Q: The target is a nuclear transport factor 2 family protein from a Gammaproteobacteria bacterium: MSRTSDIAEVRSIIEKYIQGSGTGDAELLRSIFHKDAVMMGAMGDDSMEGTPEPFFKMVDDAPPLLDSGADYLAEIVDIQVFGKAAIATLSEEGFFGMGFVDSFHLLNTDGEWKITSKVFNRD

The starting binder is a nanobody, numbered sequentially rather than by an antibody scheme: QVQLQESGGGLVQAGGSLRLSCAASGNISRDDMMGWYRQAPGKEREFVAGIADDRTDYADSVKGRFTISRDNAKNTVYLQMNSLKPEDTAVYYCAALLFTTMKLYWGQGTQVTVSS

Structure prediction before any mutation:
Amino acid sequence: MSRTSDIAEVRSIIEKYIQGSGTGDAELLRSIFHKDAVMMGAMGDDSMEGTPEPFFKMVDDAPPLLDSGADYLAEIVDIQVFGKAAIATLSEEGFFGMGFVDSFHLLNTDGEWKITSKVFNRD
Amino acid sequence: QVQLQESGGGLVQAGGSLRLSCAASGNISRDDMMGWYRQAPGKEREFVAGIADDRTDYADSVKGRFTISRDNAKNTVYLQMNSLKPEDTAVYYCAALLFTTMKLYWGQGTQVTVSS
């Protein structure tokens, strides 16, 4: 019963990530990431290493994915909850014409789920 | 610091072809995304085509008609536009997304007008 509620809450956080990315809402994205979150990823031989703040700024600066003519599509592949910790996997397409697989870690602090890390790879 | 300069726009009859070029200055890796967006009067800017390394992608509306390519030696990306339609009329913008910084850069745009 509490696990089912926790899965629904984690799903809601990932759905807000999808909404923020698709509509270009960097404030929504900031609200679901932990203040100390890290964001890392690979694209070919390059890597991004750091915090999500550059990603938030890029979302602010870019045309919204849903209105850009590319079909932004996202699918939550998996959610697992381990007490106050969780993992989630998201598949995205249409992010500047590229596809990504995102791995999220989440933590519940005082009843609130926040993303503590995103690790991603370009398909 | 990246600067992008488009060229190759102009007026063309429906069914015709154009080749756009975007010369980039600054520090761009082959893994960074470069691509093309377009904006028709009264419409939002929309994705046309993108290239990063060997991977390309296209908006459905141009797939099969447009081809993106890159010459790494010249730091230049191209958009070959074939079978042009009046609906392709727009200002075409070059874009670059530097992956390591998530910084997005835009060119000034080049007008493409397709007449019937």

Where do they meet?

A: The target offers a hydrophobic surface including Met43, Met48, Phe55, Phe96 and Met98, bordered by Asp45, Asp46 and Arg122. The nanobody covers it with its three CDR loops and part of its framework. Every structure and binding verdict here comes from prediction, not measurement.

Q: What happens with Asp32→Ser and Met33→Lys in CDR1, plus Ala52→Arg in CDR2?

A: Asp32 lies near target Asp46, Met33 rests on target Phe96 and Met98, and Ala52 grazes target Met98 and Arg122. Predicted binding is greatly reduced from the parent, meaning the best design so far. No reliable pose emerges. Positive charges may suit this greasy patch poorly, though no single change can be blamed.

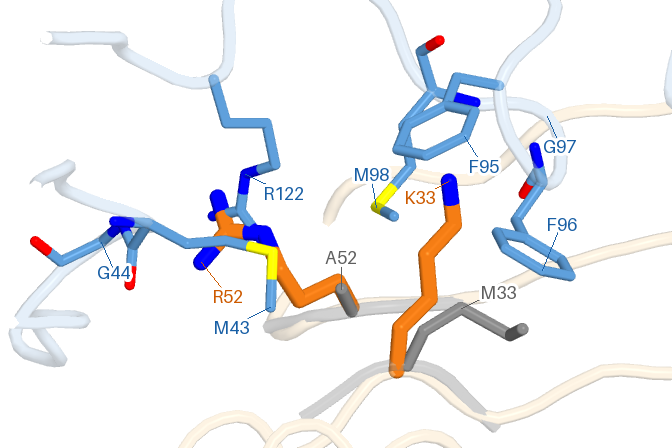
Met33→Lys and Ala52→Arg on the parent's pose near target Phe96, Met98 and Arg122, with old side chains gray, new ones orange and target residues blue. In every panel, a dashed line is a polar contact in that particular model; the discussion ignores those that don't recur across predictions.

Q: And Thr100→Arg in CDR3?

A: Thr100 brushes target Asp46, Ser47 and Met48. Predicted binding is essentially unchanged, so the parent stays. Arginine only skims the latter two and forms no salt bridge, which may explain why.

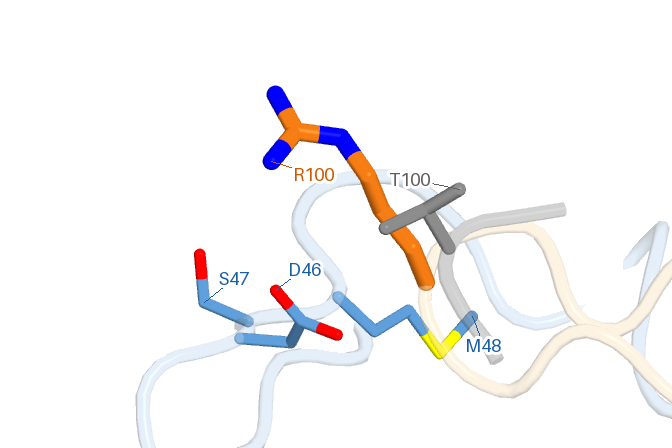
Thr100→Arg beside target Asp46, Ser47 and Met48.

Q: What about Met102→Leu, also in CDR3?

A: Met102 sits against target Met48, Pro54, Phe55 and Met58. The mutant comes out level in the prediction and is not kept. Leucine holds all but Met58, apparently an adequate hydrophobic substitute.

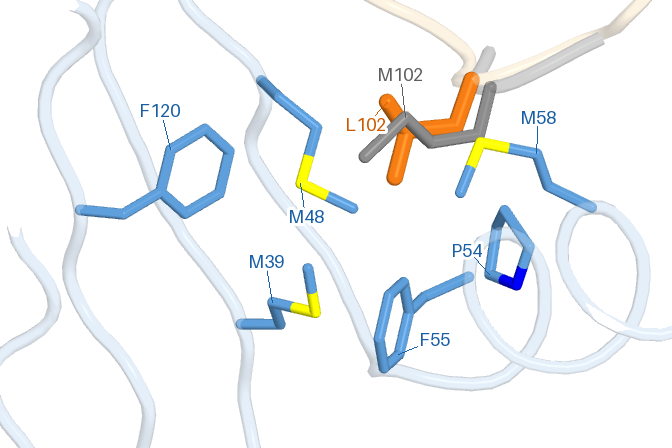
Met102→Leu among target Met48, Pro54, Phe55 and Met58.

Q: And Met102→Phe?

A: This replaces the same methionine in that hydrophobic pocket, and is expected to hurt. The ring keeps the old contacts and adds target Met39 and Phe120. It may be too bulky or rigid: touching more need not mean fitting better.

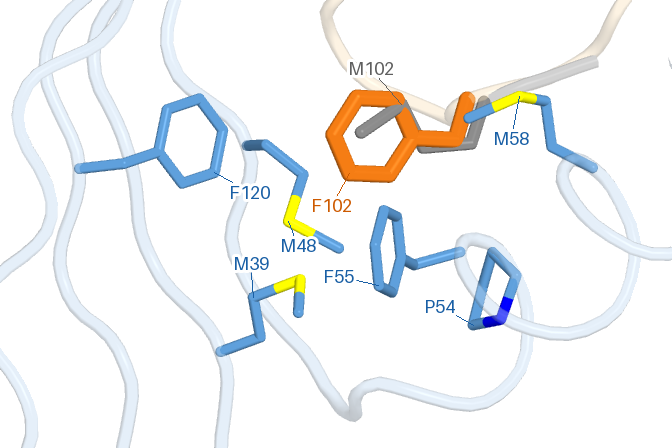
Met102→Phe with target Met39, Met48, Phe55 and Phe120.

Q: How do Arg55→Ile and Asp57→Asn in CDR2 fare alongside Thr100→Arg?

A: Arg55 hydrogen-bonds to the backbone of target Asp123, Asp57 lies against target Gly97, and Thr100 skims the target strand around Ser47. This mutant is expected to be a stronger binder and becomes the parent. Ile55 largely leaves Asp123, Asn57 hydrogen-bonds to Gly97's backbone, and Arg100 now forms a salt bridge with target Asp46. These bonds may contribute, but Arg100 alone makes no difference, so credit stays with the combination.

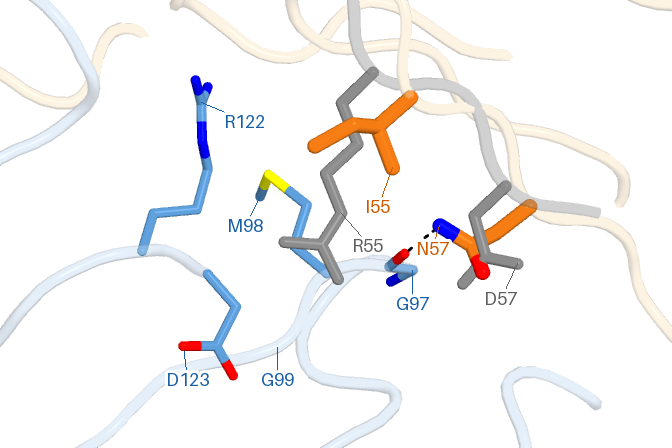
Arg55→Ile and Asp57→Asn near target Gly97, Met98 and Asp123.

Q: What does Asp31→Ile do in CDR1?

A: Though near target Asp45 and Asp46, Asp31 touches the target's Met43, hydrogen-bonds to its Asp45 backbone and pairs with its Arg122. The mutant comes out behind in the prediction. Isoleucine finds no lasting contact and the pose shifts, suggesting that aspartate's polar bonds anchor the loop.

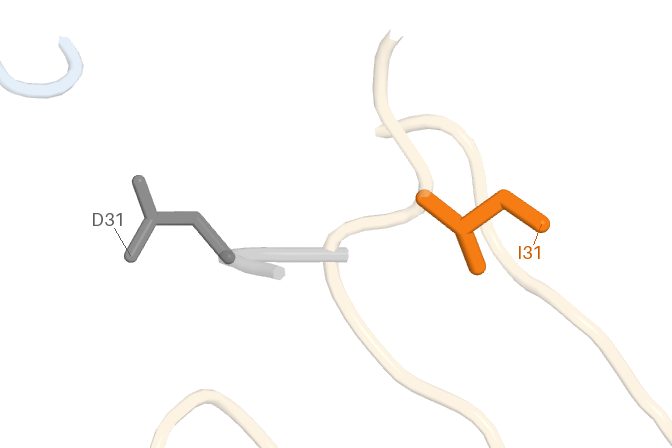
Asp31→Ile, with the parent overlaid on the mutant's pose.

Q: What about Met102→Tyr?

A: Met102 still meets target Met48, Pro54, Phe55 and Met58. Predicted binding is reduced. Like phenylalanine, tyrosine also reaches target Met39 and Phe120, strengthening the suspicion that rings fit this pocket poorly.

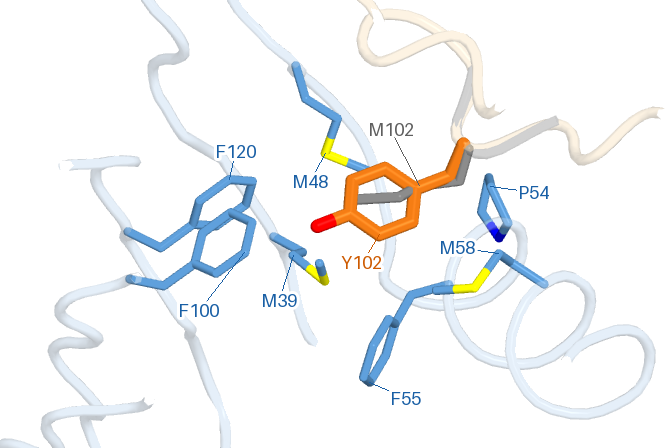
Met102→Tyr among target Met39, Met48, Phe55 and Phe120.

Q: And Asp31→Gly with Phe99→Arg and Leu104→Ile in CDR3?

A: Asp31 bonds to target Asp45 and Arg122, Phe99 leans on target Met43, Met98 and Phe100, and Leu104 touches target Ala62. The mutant is expected to be a much weaker binder. It has no dependable pose, perhaps because polar bonds vanish while a charge enters hydrophobic surroundings.

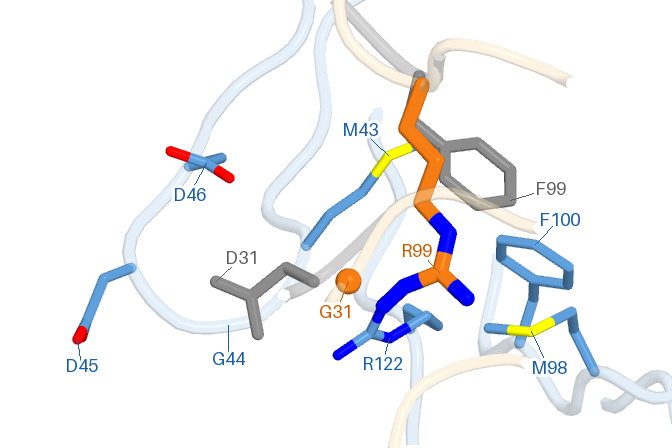
Phe99→Arg and Asp31→Gly near target Met43, Asp45, Phe100 and Arg122.

Q: What about Phe99→Arg alone?

A: This removes just the ring lying against target Met43, Met98 and Phe100. Predicted binding is sharply reduced, again without a convincing pose. This change is therefore damaging by itself, probably because burying a charge among nonpolar side chains is costly.

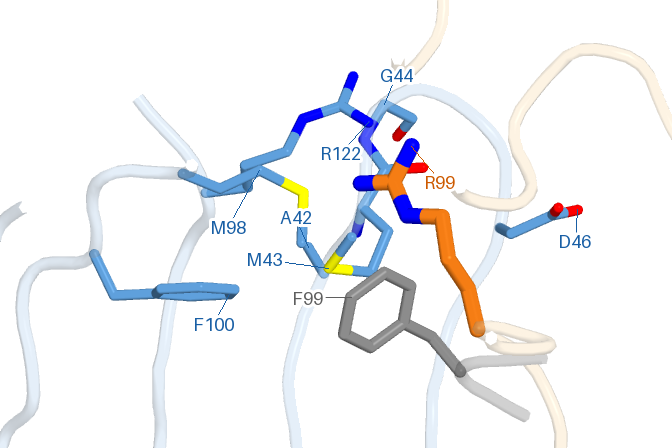
Phe99→Arg on the parent's pose, near target Met43, Met98 and Phe100.

Q: How about Asp31→Pro, Thr101→Lys and Leu104→Gln?

A: Asp31 pairs with target Arg122, while in CDR3 Thr101 grazes target Pro54 and Leu104 meets target Ala62. Together the changes are expected to hurt badly. The nanobody cannot be placed reliably. Losing aspartate's bonds plausibly contributes, but the effects cannot be separated.

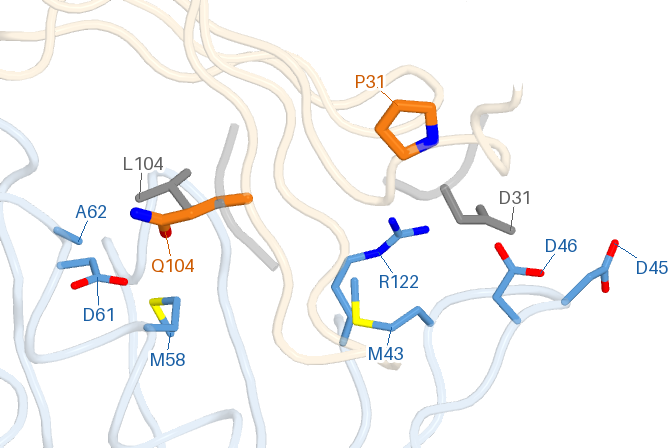
Asp31→Pro and Leu104→Gln on the parent's pose, near target Asp45, Ala62 and Arg122.

Q: And Leu97→Ile in CDR3?

A: Leu97 rests against target Phe96. Predicted binding is about the same, and the parent stays. Isoleucine keeps that contact and adds target Met58, so either isomer seems to serve.

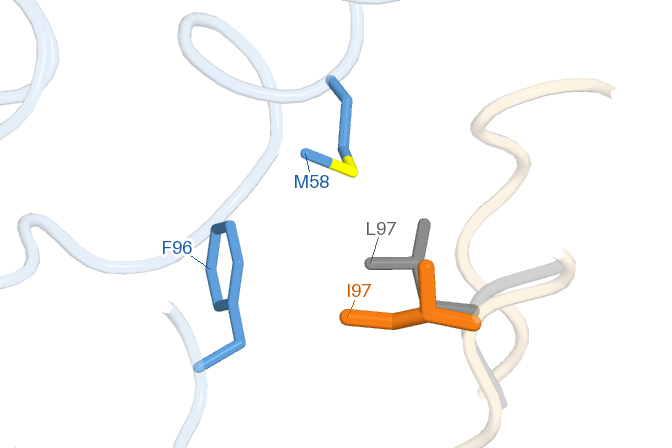
Leu97→Ile beside target Met58 and Phe96.

Q: What comes of Ala52→Met, Asn57→Leu and Arg100→Asn?

A: Ala52 touches target Met98, Asn57 bonds to target Gly97, and Arg100 pairs with target Asp46. The mutant comes out far behind in the prediction. Met52 still meets Met98 and Leu57 reaches target Phe96, but the hydrogen bond and salt bridge disappear, and binder Met33 loses target Met98. Crowding and lost charge pairing could both matter.

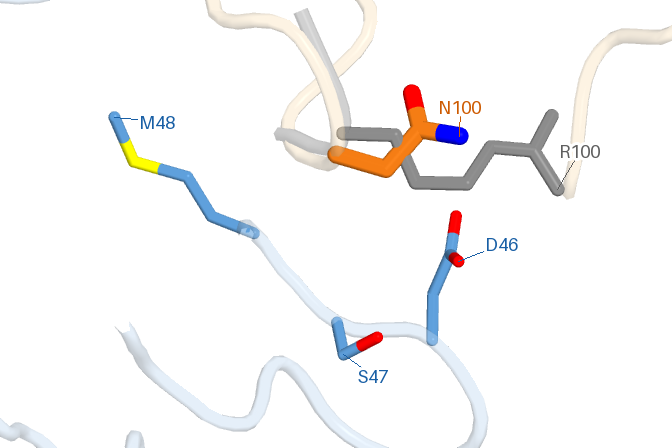
Arg100→Asn beside target Asp46, Ser47 and Met48.

Q: What about Asp32→Tyr?

A: Asp32 sits near another negative charge, target Asp46. The change is expected to hurt. Tyrosine finds no stable partner, and neighboring binder Asp31 loses its bonds to target Asp45 and Arg122. That disturbance may outweigh any relief from repulsion.

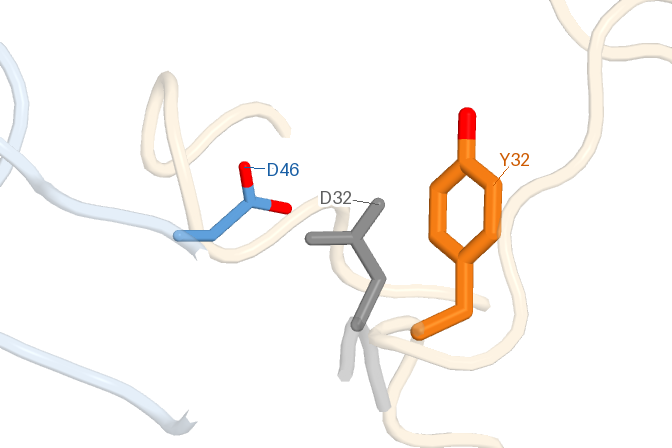
Asp32→Tyr near target Asp46.

Q: And Asn57→Gly?

A: Asn57 lies against target Gly97 and hydrogen-bonds to its backbone. Predicted binding is improved, making this the parent. Glycine hardly touches Gly97, but binder Met33 gains target Met43 and Phe100, and binder Asp60 gains a backbone hydrogen bond with target Asp71. Removing the side chain may let the surfaces settle together.

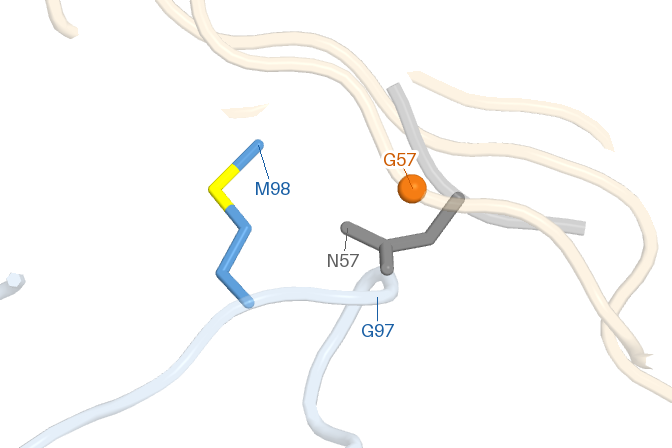
Asn57→Gly beside target Gly97 and Met98.

Q: How do Ser29→Tyr, Ile55→Tyr and Ala95→Lys fare, one in each CDR?

A: Ser29 hydrogen-bonds to target Asp46, Ile55 now contacts target Met98, and Ala95 touches target Phe96. The mutant is expected to be a far weaker binder. No trustworthy pose remains to explain it, though lysine against Phe96 and the bulky tyrosines are all suspects.

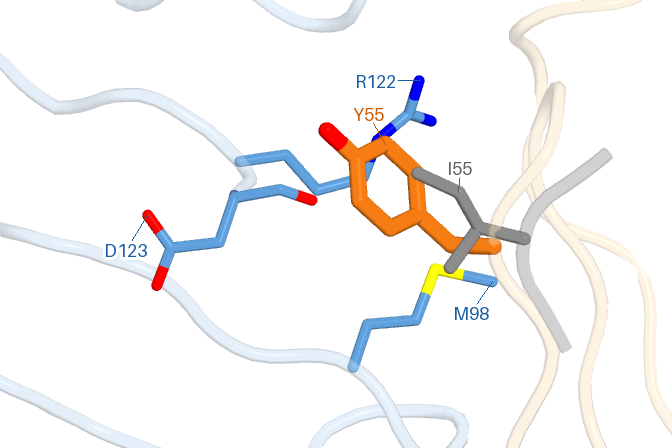
Ile55→Tyr on the parent's pose, near target Met98, Arg122 and Asp123.

Q: What about Phe99→Val?

A: In this parent, Phe99 spans target Gly41, Ala42, Met43, Asp46, Ser47, Met48 and Phe120. The mutant comes out ahead in the prediction and becomes the parent. Valine retains only Met43, Asp46 and Ser47, and binder Ser29 loses its hydrogen bond. The contacts do not explain the gain, but a compact nonpolar group may fit with less strain.

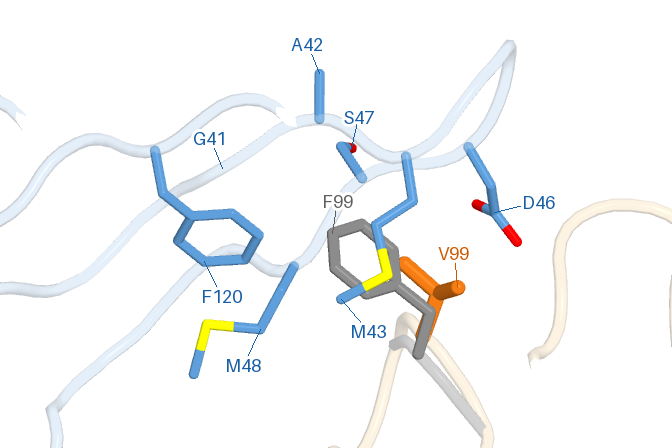
Phe99→Val among target Met43, Asp46, Ser47 and Phe120.

Q: And Met102→Leu in this parent?

A: Met102 now touches target Met48, Pro54 and Phe55. Predicted binding is effectively unchanged, so methionine stays. Leucine makes the same contacts, again suggesting that a similar-sized aliphatic chain suffices.

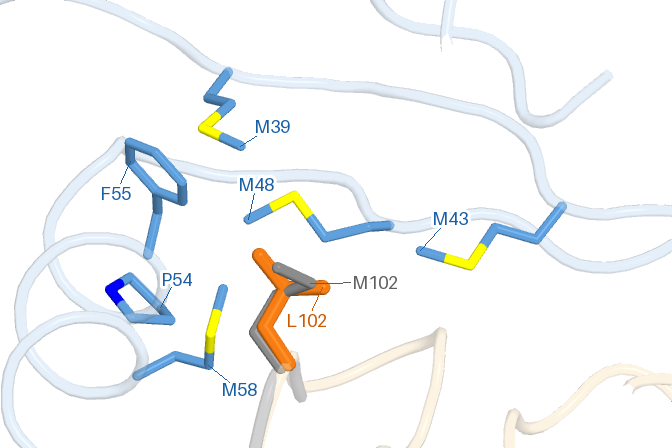
Met102→Leu beside target Met48, Pro54 and Phe55.

Q: What does Met34→Trp do in CDR1?

A: Met34 only grazes target Phe96. The mutant ties with the parent in the prediction and is not kept. Although binder Trp106 gains a hydrogen bond to the backbone of target Asp61, the new tryptophan also just brushes Phe96, so the position seems peripheral.

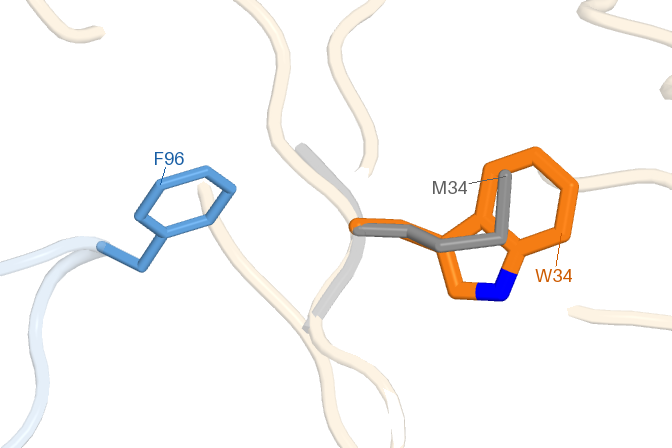
Met34→Trp near target Phe96.

Q: Which design is best overall?

A: The one carrying Arg55→Ile, Asp57→Gly, Phe99→Val and Thr100→Arg, which is expected to be a much stronger binder than the start: QVQLQESGGGLVQAGGSLRLSCAASGNISRDDMMGWYRQAPGKEREFVAGIADDITGYADSVKGRFTISRDNAKNTVYLQMNSLKPEDTAVYYCAALLVRTMKLYWGQGTQVTVSS

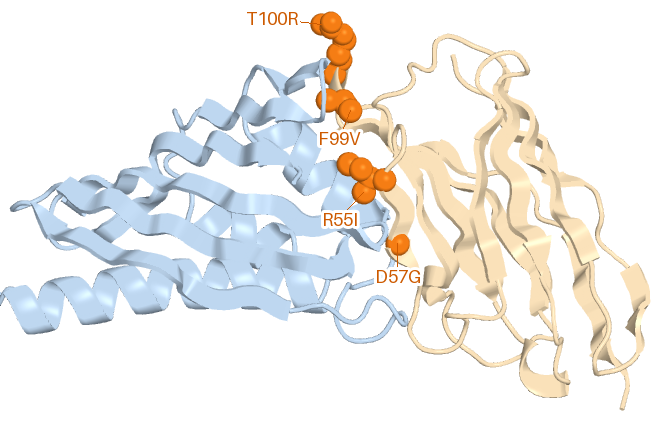
The final complex, with the target pale blue, the binder pale orange and side chains that differ from the start as orange spheres.

Q: What does this target want from a binder?

A: The predictions favor hydrophobic cover for target Phe96 and Met98, supplied by binder Met33, Phe47, Ala52, Ile55, Ala95, Leu97 and Leu104. They also favor modest size: in the binder, valine over phenylalanine at 99, methionine or leucine at 102, and glycine over asparagine at 57. At the charged rim, they favor binder Asp31 bonding to target Asp45 and Arg122. Binder Arg100 pairs with target Asp46, though its separate benefit is unproven.

They disfavor arginine at binder position 99, aromatic rings at 102, isoleucine at 31 and tyrosine at 32. Lysine facing target Phe96 also looks risky, although that evidence comes only from combined changes.